Engineer: What is the target?

Analyst: A CdiI family contact-dependent growth inhibition immunity protein from Flavobacteriales, possibly just one domain of it. The site spans strands, neighbouring helices and loops. The structures and outcomes here are all computed, and none is measured.

Engineer: The target sequence is: MIKSASIYKFNTGKIILHPKNRVKDSASYASGPYIIEQDLTYKEIAEKLLATLEHSIDDAPQPLDWKAIQKNHLTSMGVKTMKVLHDNSLYVSVFTKDGNYNIQPYINKGSKQGFHGTKDKIIIPTNSSIEELATALEDSFNKCS

The starting minibinder, our first reference, is: MTLEELEERITEILADMGGLSFEAQAKRVKKFFDSLDPNATPEEVASIFEAKYPGITFEVELQ

Predicted complex (target, then binder):
């Protein structure tokens, strides 16, 4: 079972978390609920990440409308275009697999190229403490650009 | 996921977005792939796709 979530950290101190649903042998798509908060500590981000992962669906059905997925994502993120994300935020992806959190930092290459995952993935057991998860998230965001 | 598998999944999703007409489906698929560097890696293709098609991601292995 794979559960996943996205975490955006904006220049302004805004933090956005949301789950992803995984369609077997296909794409994953962003889903809700979206958590939008200001100036969270990494411990608070870790707590909200745990809640967000609970909403992630593995083996989700094919969505009825891939265009609606895109529109809902932009609306829920509170942005007109993905360019706003690429101009203003850092991105970390988290997924659980085989009893581990996989915490992946991304390099922001702008709106044409997007966020590119790095090999600097941090792997910790899912039975790690909230403080250990918070530290891993901080380390991952420090590797973002 | 291999580059071939990724391209197949992208094609299926883009065709689905093109409504029911074959012309609309083919046009969308062609436009996306024509925009790519011919040497793009699977990870680069997936990242560019997400930048253009918000909220849709692929799990690809980094090189």
């Amino acid at each position: 079972m794979i559960k996943s979530a996205s975490i955006y950290k904006f220049n302004t101190g805004k933090i956005i978390l949301h789950p992803k649903n995984r369609v077997k042998d296909s794409a994953s798509y962003a889903s809700g609920p979206y958590i939008i908060e200001q100036d969270l500590t990494y411990k608070e981000i870790a707590e909200k990440l745990l809640a967000t992962l609970e909403h992630s669906i593995d083996d989700a059905p094919q969505p009825l409308d891939w265009k609606a997925i895109q529109k809902n994502h932009l609306t829920s993120m509170g942005v007109k275009t993905m360019k706003v994300l690429h101009d203003n935020s850092l991105y970390v992806s988290v997924f659980t697999k085989d009893g581990n959190y996989n915490i992946q930092p991304y390099i922001n290459k702008g709106s044409k190229q997007g966020f590119h995952g790095t090999k600097d993935k941090i792997i910790i057991p899912t039975n790690s403490s909230i403080e250990e998860l918070a530290t891993a998230l901080e380390d991952s965001f420090n590797k973002c650009s | 996921m291999t580059l071939e598998e990724l391209e197949e999944r992208i094609t299926e999703i883009l065709a689905d977005m093109g409504g029911l007409s074959f012309e609309a489906q083919a046009k969308r698929v062609k436009k996306f792939f024509d925009s790519l560097d011919p040497n793009a890696t699977p990870e680069e293709v997936a990242s560019i796709f997400e930048a253009k098609y918000p909220g849709i991601t692929f799990e690809v292995e980094l090189q």

What does the binder variant E43R, E50T, I56F, E59A do to the interaction?

Analyst: It is predicted to loosen it greatly. In the reference, E43 hydrogen bonds to target H116 and G117, I56 rests on target W66 and Q70, E59 forms a salt bridge with target R22, and E50 only grazes the surface. The variant has no reliable pose, and no single substitution can be blamed.

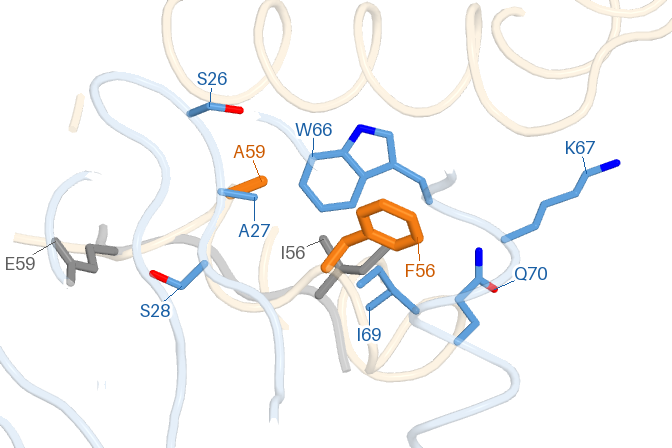
I56F and E59A overlaid on the reference pose near target S28, W66 and Q70, with old side chains gray, new ones orange and target residues blue. Only one of the repeated predictions is pictured each time, with dashes for its possible hydrogen bonds; a bond that most other predictions lack is treated as absent in the text.

Engineer: Is binding gained or reduced with F58W?

Analyst: Gained, in the prediction, so this becomes the reference. Both rings lie against target A27. Elsewhere, binder E59 now pairs with target K20 and V60 settles on target I2 and F95, while E43 lets go of target H116 and G117. The larger ring may reposition the binder's tail.

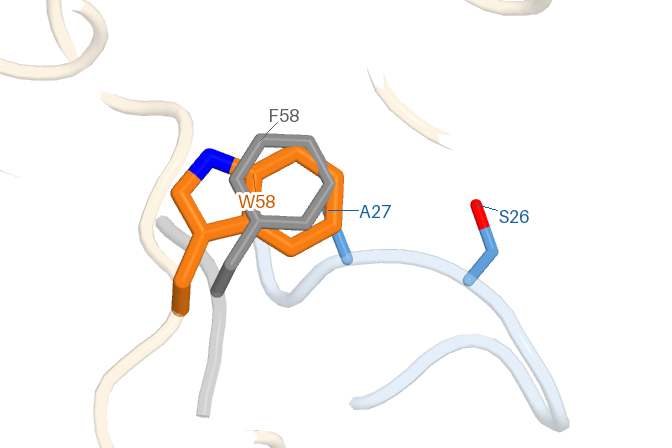
F58W beside target S26 and A27.

Engineer: What verdict would you give S35L?

Analyst: Unfavourable; predicted binding goes down. Neither side chain at this helix 2 position steadily touches the target, yet binder S47 loses its hydrogen bond to the target's F115 backbone and I48 leaves target Q113. The effect is presumably indirect.

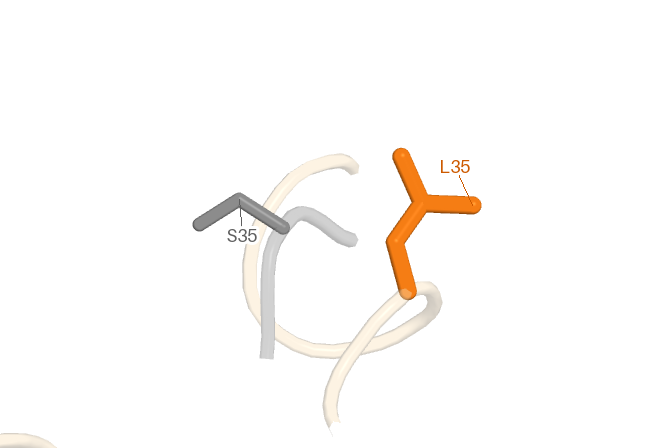
S35L with the old binder overlaid on the new pose, and no target residue near enough to draw.

Engineer: What do R28H, E59A, E61R and Q63A together do to the interaction?

Analyst: They loosen it severely in the model, leaving no dependable pose. Replacing R28 removes a positive charge near target K67. But the tail gives up E59's salt bridge and the side chains that hydrogen bond to target S28, from E61, and to target Q104 and K121, from Q63. Those losses plausibly outweigh any relief.

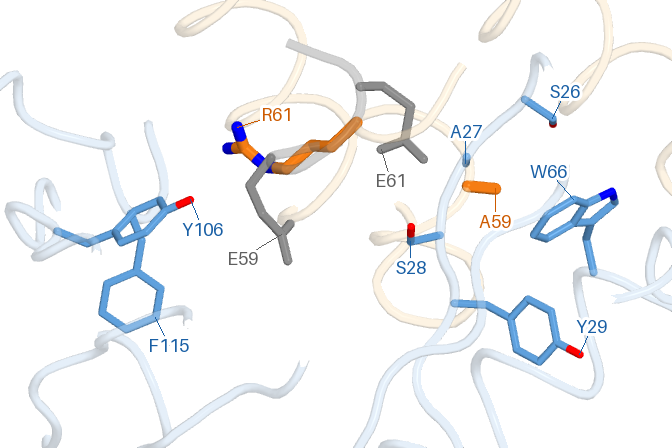
E61R and E59A overlaid on the reference pose near target S26, A27, S28 and Y106.

Engineer: Is binding gained or reduced with T57I?

Analyst: Sharply reduced, as predicted binding goes, and the variant finds no clear placement. T57 pairs backbone to backbone with target S28. Isoleucine could make that bond too, so the contacts don't explain the result, though threonine's small polar side chain may matter.

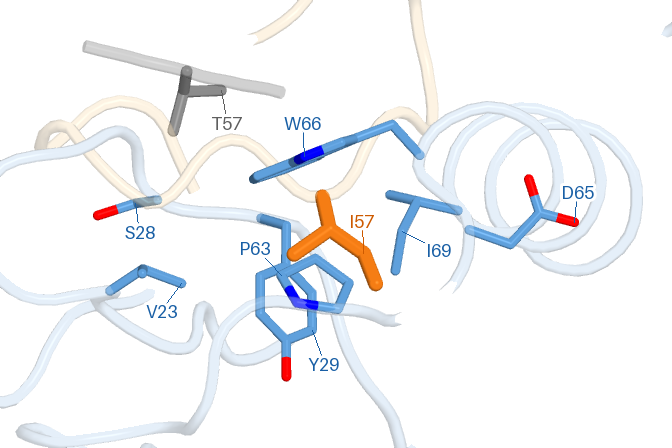
T57I overlaid on the reference pose near target S28, Y29 and W66.

Engineer: Your verdict on E43K, G55Q, I56P and V60L?

Analyst: Very unfavourable; computed binding drops, with no credible pose. E43 has no steady contact, but G55 pairs with the target's A30 backbone, I56 touches target W66, and V60 sits on target I2 and F95. Losing glycine's flexibility and adding a rigid proline next door could distort the pairing segment, though neither is tested alone.

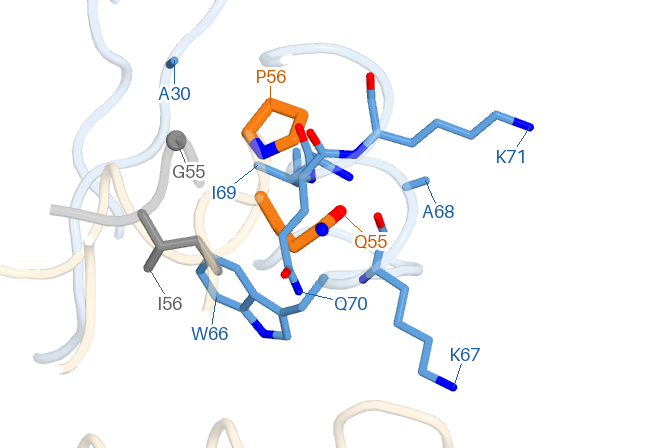
I56P and G55Q overlaid on the reference pose near target A30, W66 and Q70.

Engineer: How does the interaction respond to E44D, K52R, T57N and V60A?

Analyst: It is expected to loosen greatly, and the pose is uncertain. E44 lies against target H116, while K52 only brushes target Q70. Alanine offers target I2 and F95 less nonpolar surface than V60 does, and asparagine favours an extended backbone less than T57. Either might contribute.

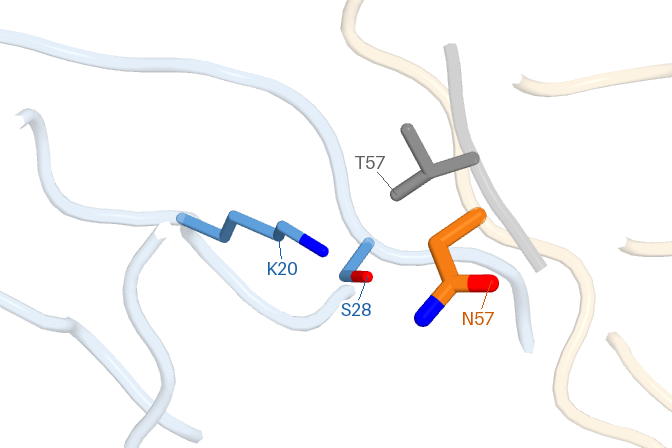
T57N with target K20 and S28.

Engineer: Is binding gained or reduced with M1S, R9Q, E59Y and Q63Y?

Analyst: Heavily reduced in the prediction, with no trustworthy pose. M1 skims target S26 and R9 leans on it. Tyrosine cannot replace E59's charge opposite target K20, and it is bulkier than Q63 beside target F95. Their separate effects are unknown.

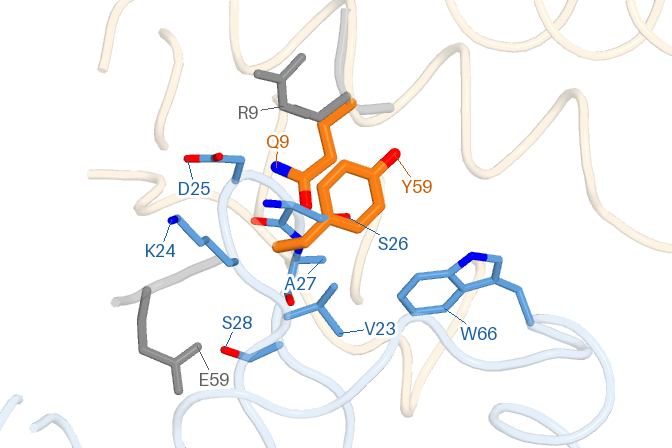
E59Y and R9Q overlaid on the reference pose near target D25, S26 and S28.

Engineer: What is the verdict on P54I?

Analyst: Strongly unfavourable; modelled binding falls. P54, in the loop after helix 3, nestles against target Q70, L74 and M82. Isoleucine makes no lasting contact, the binder shifts, and its M17 leaves target K67. Nonpolar character is apparently not enough; proline's ring may set the loop's shape.

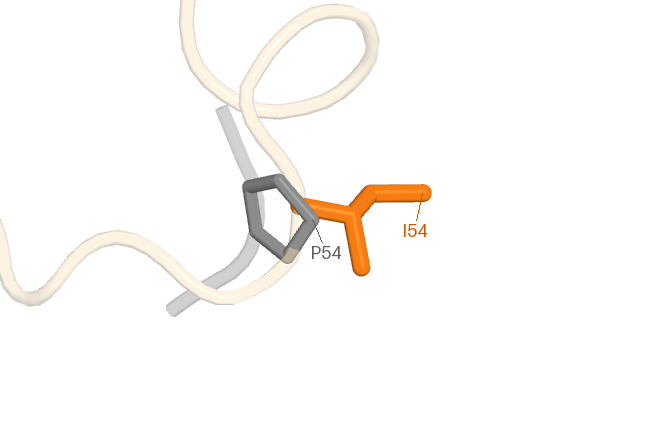
P54I with the old binder overlaid on the new pose, and no target residue within drawing range.

Engineer: What does E43L do to the interaction?

Analyst: It loosens it, according to the prediction. Leucine reaches target G117 and T118, where the reference glutamate has no steady partner, and binder E61 gains a salt bridge with target K97. However, S47 trades the target's F115 backbone for G117, I48 leaves target Q113, and V60 leaves target I2. The new contacts seem not to repay those displaced.

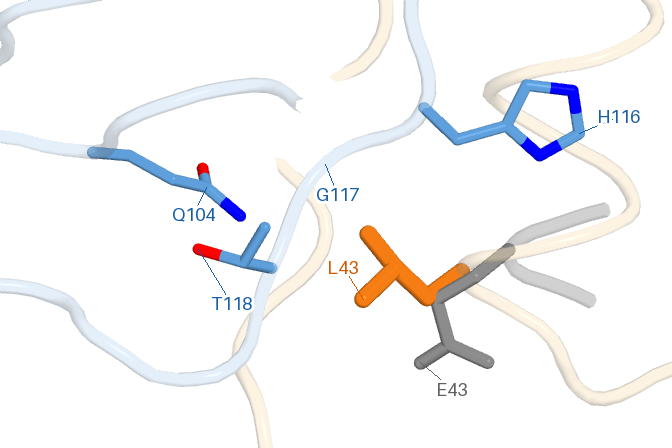
E43L near target H116, G117 and T118.

Engineer: Is binding gained or reduced with I13F?

Analyst: Predicted binding is much reduced. This helix 1 position keeps touching target W66 and now reaches target A27, but the pose moves. Binder D16 and M17 come off W66, and R9 comes off target S26. The ring is probably too bulky for a patch it shares with its neighbours.

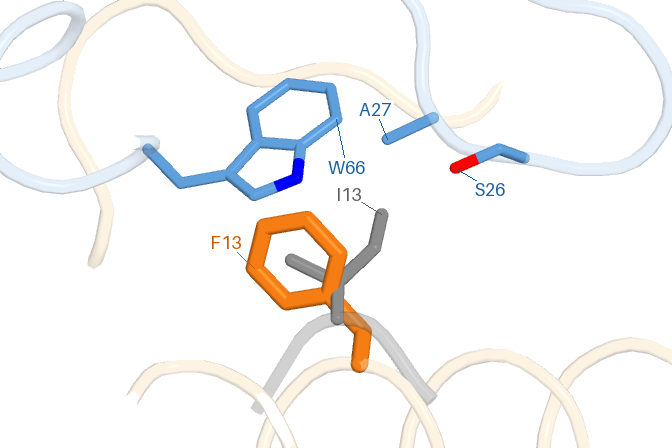
I13F with target S26, A27 and W66.

Engineer: How would you judge R9Y, R28N, I48V and I56L?

Analyst: Very unfavourable; expected binding plunges, and no convincing pose emerges. The variant drops R28's charge near target K67, but also reshapes the side chains meeting target S26, Q113 and W66. Leucine and valine look like mild replacements for isoleucine, yet their share of the loss can't be separated.

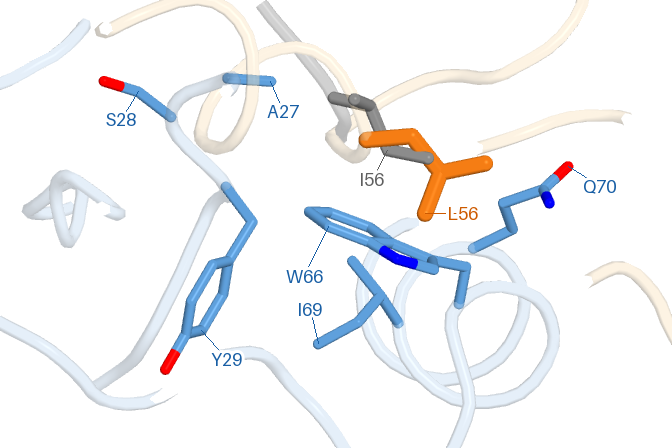
I56L overlaid on the reference pose near target Y29, W66 and Q70.

Engineer: What does E59D do to the interaction?

Analyst: It is modelled as loosening it. Glutamate reaches target K20 and touches target S93, whereas the shorter aspartate hydrogen bonds to target S28. Binder E61 loses its own bond to S28 and pairs with target K121, and V60 slips off target I2 and F95. In this setting, the tail seems to rearrange at a net cost.

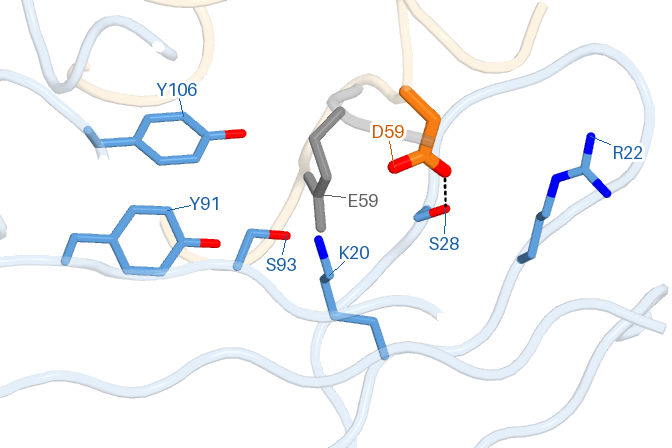
E59D among target K20, R22, S28 and S93.

Engineer: Is binding gained or reduced with R9E, E43I, I56F and E61K?

Analyst: Greatly reduced, by prediction. E9 puts a negative charge beside target D25, a likely repulsion. K61 bonds to the target's S26 backbone, where glutamate bonded to S28, and I43 hardly meets target H116. F56 spreads from target W66 onto Y29, I69 and Q70, but that broader contact doesn't rescue the combination.

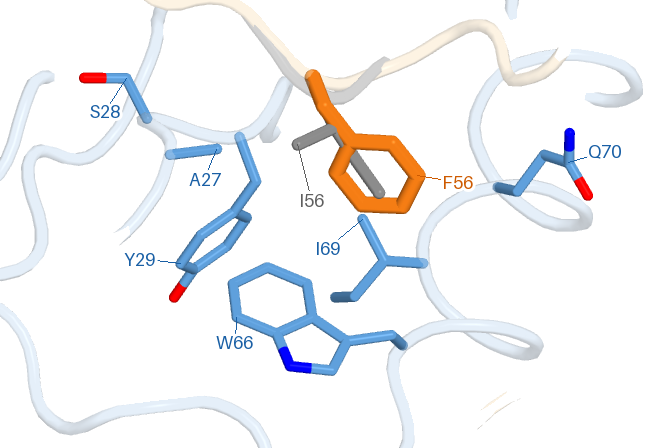
I56F with target Y29, W66, I69 and Q70.

Engineer: What verdict would you give E12R, W58F, E59D and L62I?

Analyst: Favourable; predicted binding goes up, and this becomes the reference. Unlike the glutamate it replaces, R12 engages the target, hydrogen bonding to its D25 backbone, and R9 gains a bond to the target's S26 backbone. The restored F58 stays on target A27, and position 62 still has no steady partner. D59 now holds the salt bridge with target K20 and hydrogen bonds to target S93. Aspartate's value evidently depends on its surroundings, and no substitution earns the credit alone.

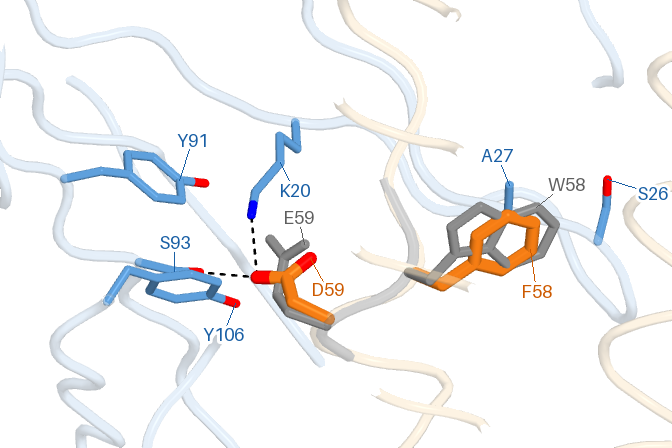
E59D and W58F near target K20, A27 and S93.

Engineer: What does P54K do to the interaction?

Analyst: The prediction is that it loosens it. Lysine keeps proline's contacts with target Q70, L74 and M82 and adds a backbone hydrogen bond to Q70. Farther along, though, binder E61 loses its hold on target A27 and S28. As with isoleucine, removing the ring may disturb the loop.

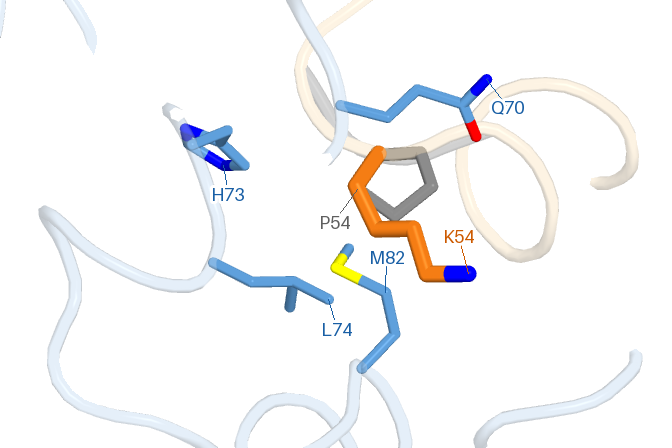
P54K with target Q70, H73, L74 and M82.

Engineer: Which design comes out best overall?

Analyst: The current reference, which carries E12R, E59D and L62I, with position 58 back to phenylalanine. It is predicted to bind better than the start, with a confidently modelled interface.

Its sequence is: MTLEELEERITRILADMGGLSFEAQAKRVKKFFDSLDPNATPEEVASIFEAKYPGITFDVEIQ

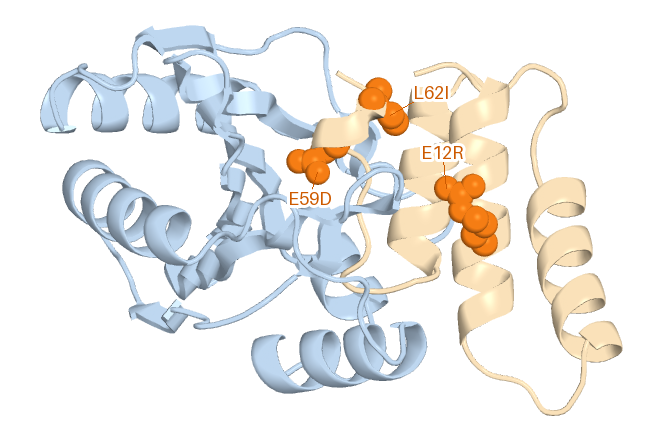
The whole final complex, target pale blue and binder pale orange, with side chains that differ from the start as orange spheres.

Engineer: So what does this target want from a binder?

Analyst: The predictions favour an extended segment whose G55 and T57 pair with the backbone of target A30 and S28, preceded by proline at 54 against target Q70, L74 and M82. Target W66 suits aliphatic side chains, here I13, M17 and I56. The tail does best with an aromatic ring at 58 on target A27, an acid at 59 that reaches target K20, valine at 60 on target I2 and F95, and polar E61 and Q63 for target S28 and K121. Arginines at 9 and 12 suit the backbone around target D25 and S26, though that evidence comes from combined substitutions.

The predictions argue against replacing P54 or T57, an aromatic ring at 13, leucine at 35 or 43, and probably an acid at 9. Above all, they disfavour adding a contact at the expense of those already in place.